Client: The target is a zinc finger domain-containing protein from Paenibacillus.

Target sequence: KKRGEEPLAPSFTPERFKEIVSGKSTKIKPLLLNQEYVVGIGNIYVDEALHRARIHPETGAKALTSSQLDLLHHAIVATLTEAVNAGGSSVKSYVNGQGESGSYQHQLLIYGRKDQPCASCGTLIEKTVVGGRGTHYCPSCQPQAGISK

Starting minibinder: GEERERFIREAIREIAELEEEMRRKRDERLQRRFSYLLLQAIIVLTALRENTADEEEDMEELRYIIRRMARVVRQ

The predicted pose of the binder on its target:
């Protein structure tokens, strides 16, 4: 089975990311969860990266502009880098809510926050299902692209 | 319910044991691979604690991640 790019590898450049996304007919969130394209982002950090990049999870990959792809690439790398750096302690600290691992839960801006105010704009966060996976997004920060009528 | 909570406790114990074994490794590449798998495990643990509709799928995914972590430790 073909394995995709590793998002924290030097080879995962903005240009490479654009090549991966180019021509794909799928929605962006399922694309990012497909291990044949990008490996190991995971459901939580796809939602976090899409929020940071201000992209709706159901946006068609073909509809994303070069500028949006630059922002999304940066958001993916930054989100995962920050998570790895913050969560480098242990699962024990995660469970107990102590130490650095326990505090990484407070760094999540969108995931698990349905009906809570978006940290960026205050709009209540919504949850839906995209590609069979629970998906959190801010409808104000991540507007669905209606321009393509 | 009680089965999900017991599964979570047992998974956390097993991951903690693997973490302790990884602390003795000196190979930075293996430690980075383990840390990335740990991140994925925490993602799935969070989903399980939220009691989503896909509980059995999440349990199976976490078992898979733990097996991958054990492989790294054995290298």
């Amino acid at each position: 089975k073909k394995r995709g790019e590793e998002p924290l590898a030097p080879s995962f450049t903005p240009e490479r990311f654009k090549e991966i996304v180019s021509g794909k007919s799928t929605k962006i969130k399922p694309l990012l969860l497909n291990q044949e394209y990008v490996v190991g982002i995971g459901n939580i950090y796809v939602d976090e990266a899409l929020h940071r990049a201000r992209i709706h999870p159901e946006t068609g990959a073909k509809a994303l502009t070069s500028s949006q792809l630059d922002l999304l690439h940066h958001a993916i790398v930054a989100t995962l880098t920050e998570a790895v750096n913050a969560g480098g302690s242990s699962v024990k600290s995660y469970v107990n809510g102590q130490g650095e691992s326990g505090s990484y839960q407070h760094q999540l801006l969108i995931y698990g926050r349905k009906d809570q105010p978006c940290a960026s704009c205050g709009t209540l966060i919504e949850k839906t299902v995209v590609g069979g996976r629970g998906t959190h997004y801010c409808p104000s920060c991540q507007p669905q692209a209606g321009i393509s009528k | 319910g009680e089965e999900r909570e017991r599964f979570i406790r047992e998974a956390i114990r097993e991951i903690a044991e693997l973490e302790e074994e990884m602390r003795r490794k000196r190979d930075e590449r293996l430690q980075r691979r383990f840390s990335y798998l740990l991140l994925q495990a925490i993602i799935v643990l969070t989903a399980l604690r939220e009691n989503t509709a896909d509980e059995e799928e999440d349990m199976e995914e976490l078992r898979y991640i733990i097996r991958r972590m054990a492989r790294v430790v054995r290298q």

Consultant: All structures and binding outcomes here are computed predictions, with no experiment behind them.

Client: Does the binder's R68H variant lose affinity for the target?

Consultant: No, it gains greatly in predicted affinity and becomes the incumbent, the best design so far. The start has no reliable placement on the target, whereas this variant docks with H68, on helix 3, hydrogen-bonding to target Q35. Compact histidine may fit better than arginine, though that contact hardly explains so large a gain.

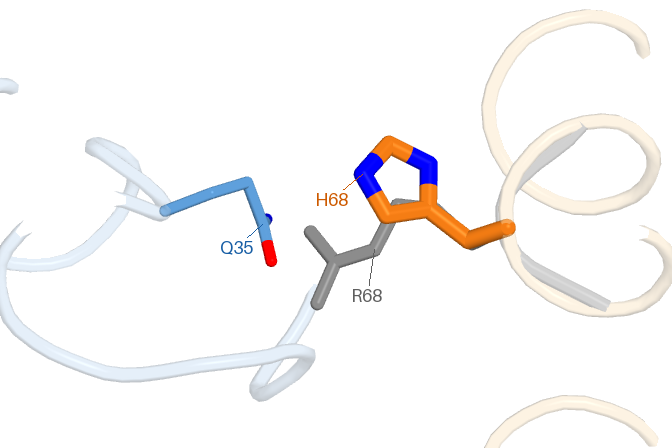
R68H near target Q35, with the old binder laid onto the new pose, the old side chain gray, the new orange and target residues blue. These views use one predicted model apiece and draw its polar contacts as dashes; the text follows the consensus of the predictions, so the two can differ.

Client: Is the E57D variant stronger or weaker than the incumbent?

Consultant: Neither; it is predicted to bind equivalently and is set aside. The shorter acid keeps the salt bridge to target K127 but loses a hydrogen bond to the target's G134 backbone. Binder H68 also loses its hydrogen bond, so neither bond seems essential.

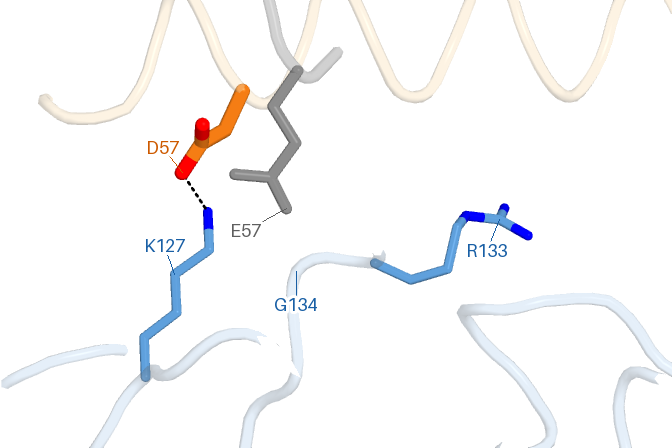
E57D beside target K127, R133 and G134.

Client: Would Y64F improve, impair or maintain binding?

Consultant: It likely maintains it, and the incumbent stays. On helix 3, tyrosine hydrogen-bonds to target Q35 and rests against target R133. Phenylalanine, lacking the hydroxyl, only grazes them, suggesting those contacts add little.

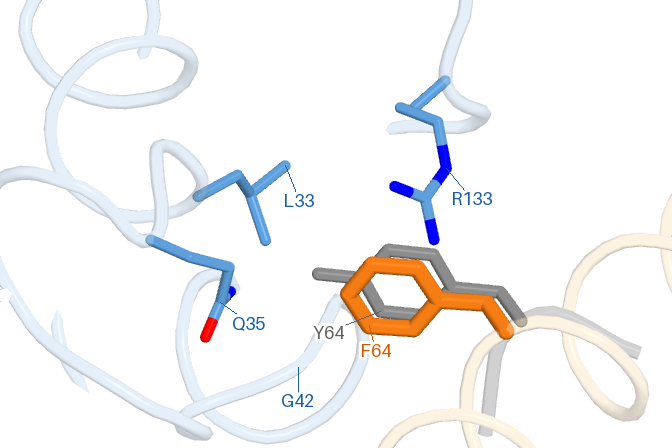
Y64F among target L33, Q35, G42 and R133.

Client: Does I12W/Q40H/E50L lose affinity?

Consultant: Yes, predicted affinity drops, so it is discarded. On helix 1, W12 keeps target V95 but trades target V91 for Y94. On helix 2, H40 lies against target residues 42 to 45 without glutamine's hydrogen bond to the target's I41 backbone. Binder position 50 makes no lasting contact either way. No single edit can be blamed.

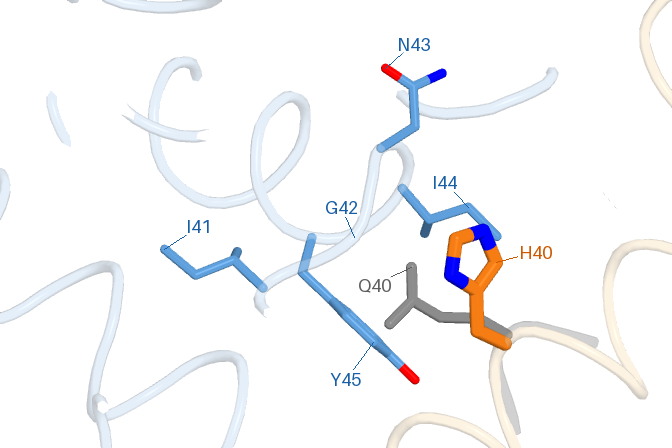
Q40H beside target residues I41 to Y45.

Client: Which describes Q40E, a stronger binder or a weaker one?

Consultant: A stronger one, by prediction, and the new incumbent. Glutamate stays against target I44 and Y45, exchanging the bond to target I41 for hydrogen bonds to the backbone of target N43 and I44. A carboxylate plausibly suits the exposed backbone NH groups where this target helix begins.

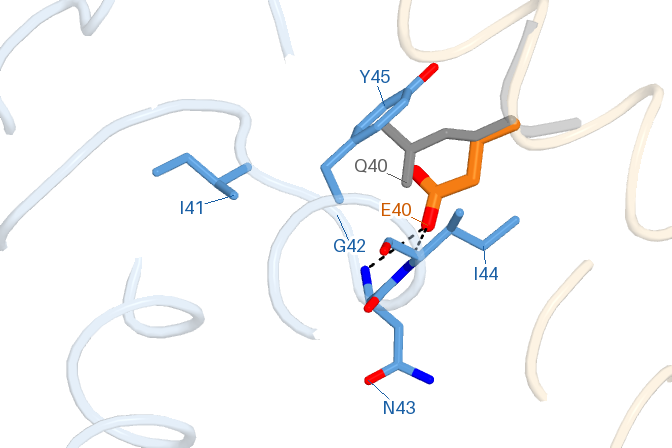
Q40E with target I41, G42, N43, I44 and Y45.

Client: What is your estimate for Y36K?

Consultant: It likely impairs binding, so Y36 stays. This helix 2 tyrosine contacts target L8, G40, Y45, L80 and V84, and hydrogen-bonds to the G40 backbone. Lysine keeps the last three but loses target L8 and G40. Its charge is probably unwelcome in so hydrophobic a patch.

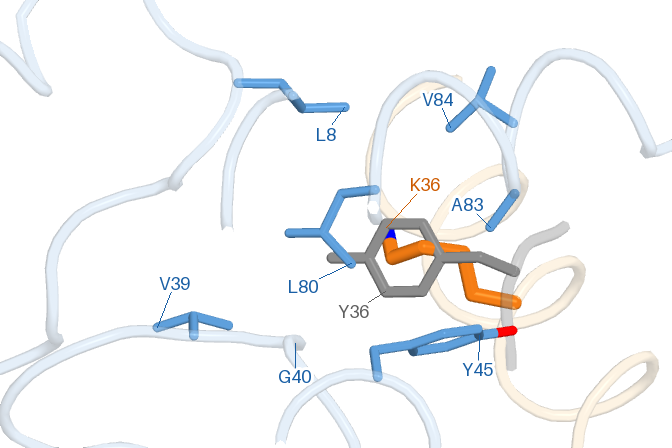
Y36K amid target L8, G40, Y45, L80 and V84.

Client: Does R29H/Y36E/E40L cost affinity?

Consultant: Yes, the predicted loss is large, and it is rejected. The variant has no dependable docked arrangement. Binder R29 only brushes target E6 in the incumbent, so I suspect the other edits: E36 would bring charge to the hydrophobic patch, and leucine's side chain cannot replace E40's hydrogen bonds. Their effects are not separated here.

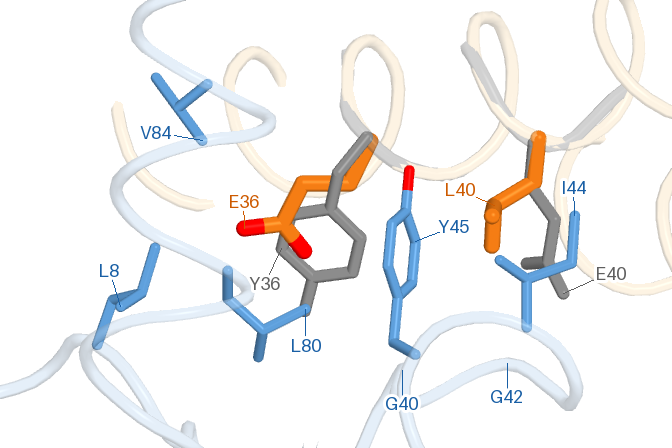
Y36E/E40L laid onto the earlier design's pose, near target I44, Y45, L80 and V84.

Client: Is V44P stronger or weaker than the incumbent?

Consultant: Far weaker in the prediction, and it is dropped. Both residues merely skim target I44, but proline lacks the backbone NH a helix needs and probably distorts helix 2. Contacts shift elsewhere: binder I12 leaves target V91, and binder Y36 loses its bond to target G40.

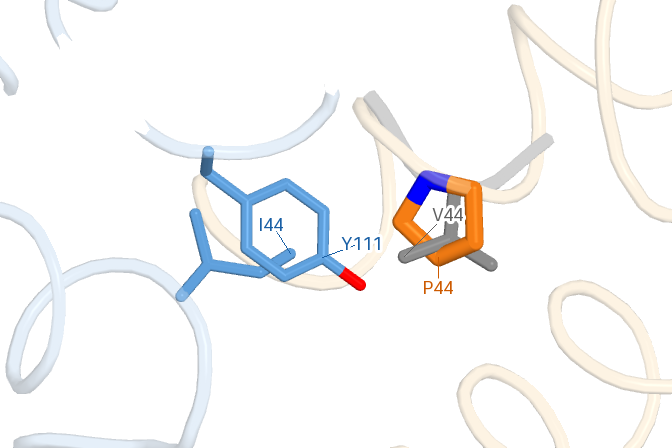
V44P near target I44 and Y111.

Client: Should Y64E improve, impair or maintain binding?

Consultant: It likely maintains it, leaving the incumbent in place. Here tyrosine leans on and hydrogen-bonds to target R133. Glutamate scarcely reaches that arginine, so the opposite charges yield no salt bridge.

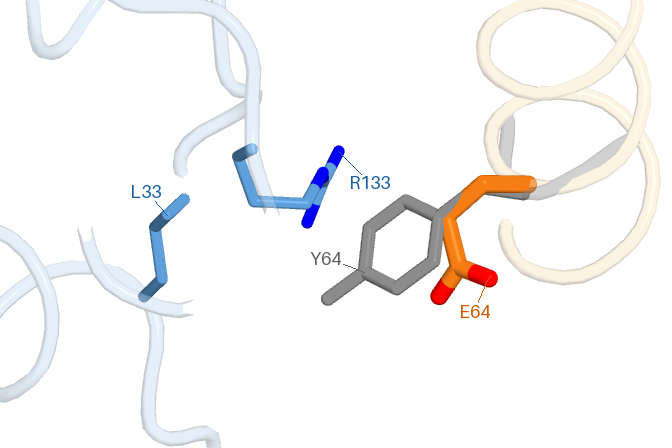
Y64E beside target L33 and R133.

Client: Does the I43V variant lose affinity?

Consultant: Yes, modelled affinity is lost, so isoleucine stays. From helix 2 it nestles against target I44, Y104, Q105 and L108. Valine, one carbon smaller, misses Q105 and presumably fills the space less well. Binder E61 also parts from target N43.

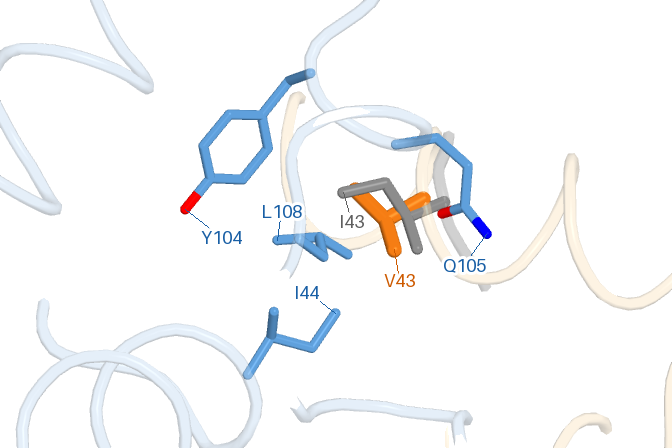
I43V among target I44, Y104, Q105 and L108.

Client: Does Y36L make a stronger binder or a weaker one?

Consultant: A stronger one, as computed, and it becomes the incumbent. Leucine gives up target L8 and G40, keeps target Y45, L80 and V84, and adds target A83. Lysine also loses L8 and G40 yet fares worse, so nonpolar fit seems to matter more than tyrosine's hydrogen bond.

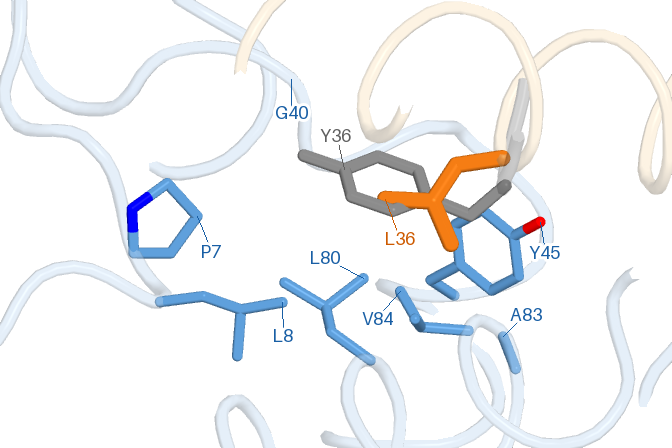
Y36L amid target L8, G40, Y45, L80, A83 and V84.

Client: What do you expect from R33E/L39V/E57D?

Consultant: It likely improves binding, and all three edits enter the incumbent. On helix 2, R33 pairs with target E6 but sits near the like-charged target R3; E33 forms a salt bridge with R3 instead. Binder V39 retains leucine's contacts with target A83 and Y104, and binder D57 still pairs with target K127. The charge reversal is a plausible cause, since E57D alone is neutral in an earlier background, but no variant isolates it.

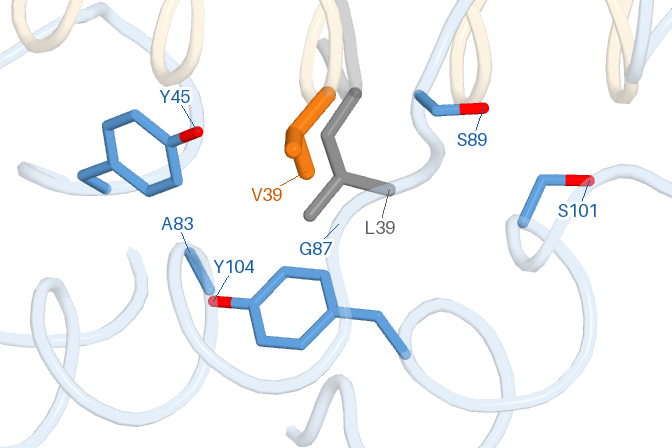
L39V near target Y45, A83, S101 and Y104.

Client: Does N51G lose affinity?

Consultant: No, predicted affinity is preserved, though the edit is not adopted. This binder loop position has no sustained contact with the target as asparagine or glycine.

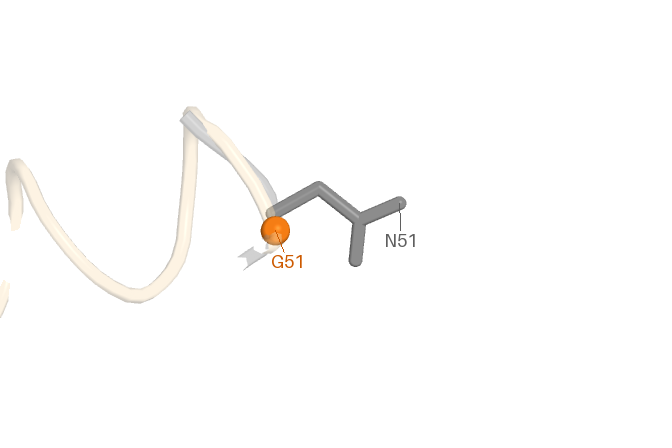
N51G, with no target residue close enough to draw.

Client: Is R71E stronger or weaker than the incumbent?

Consultant: Neither; modelled binding is equivalent, and R71 stays. Neither side chain engages the target from this helix 3 position. Binder Q75 loses its hydrogen bond to target R3 at no evident cost.

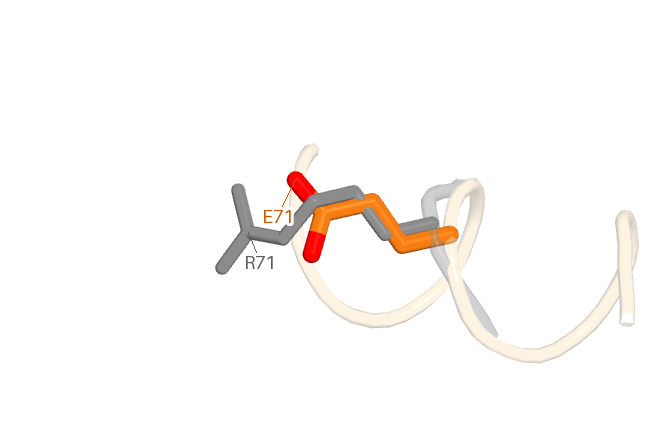
R71E, with no target residue in drawing range.

Client: How would L62M affect binding?

Consultant: It likely maintains it, so the incumbent stands. Neither leucine nor methionine holds a target contact from this part of helix 3. New contacts elsewhere, including a salt bridge from binder R32 to target E6, bring no clear benefit.

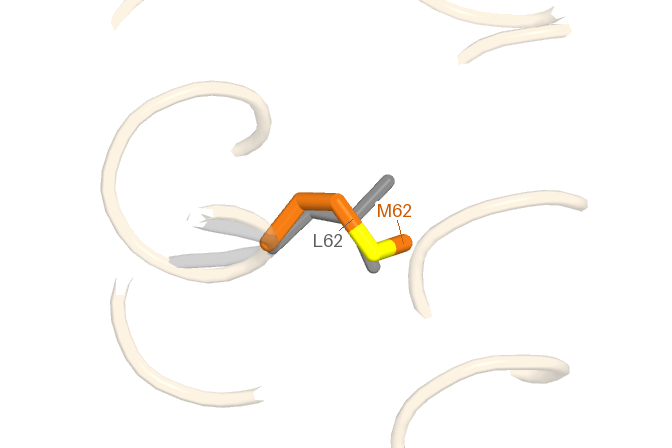
L62M, with no target residue near enough to show.

Client: Does the D57A variant lose affinity?

Consultant: No, affinity is predicted to hold, and the incumbent is unchanged. Alanine removes the salt bridge to target K127 and hardly meets that lysine. The pairing may be worth little because water competes for both charges.

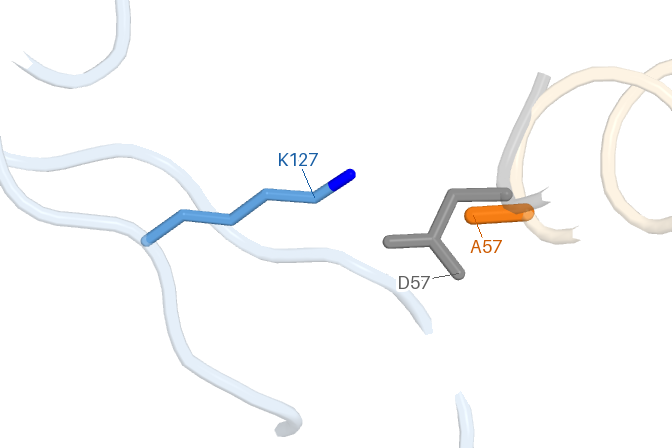
D57A beside target K127.

Client: Which design is best overall?

Consultant: The one carrying R33E/Y36L/L39V/Q40E/E57D/R68H. It has a confidently modelled interface and is predicted to bind far better than the start.

Final sequence: GEERERFIREAIREIAELEEEMRRKRDERLQREFSLLLVEAIIVLTALRENTADEEDDMEELRYIIRHMARVVRQ

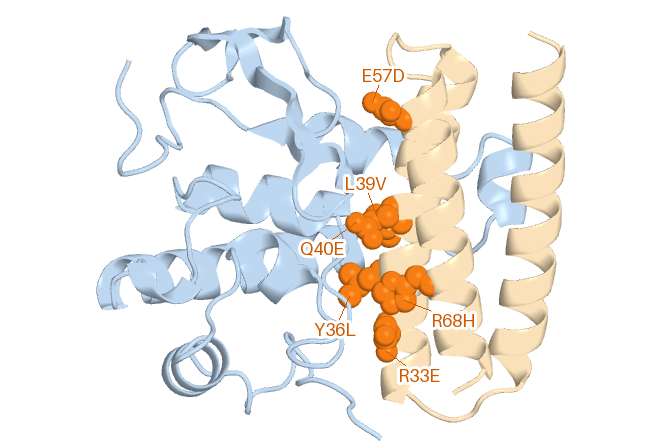
The final complex, with the target pale blue, the binder pale orange and side chains that differ from the start as orange spheres.

Client: What does this target want from a binder?

Consultant: The predictions favor an intact helix 2 with three main features. Leucine at 36 meets the hydrophobic patch of target Y45, L80 and V84. Glutamate at 40 accepts hydrogen bonds from the backbone of target N43 and I44. Isoleucine at 43 fills the space by target I44, Y104 and L108. They also favor histidine over arginine at binder 68, for unclear reasons, and possibly an acid at binder 33 facing target R3.

Binder I12, I15 and E19 cover target V91, while binder I42, L45, T46 and R49 surround target Y94, though none is tested alone. Binder positions 51, 57, 62, 64 and 71 tolerate the edits tried, even where a polar contact disappears.

For predicted affinity, avoid charge at binder 36, a smaller side chain at 43 and proline within helix 2. Histidine and leucine at 40 are also suspect, although each appears only alongside other edits.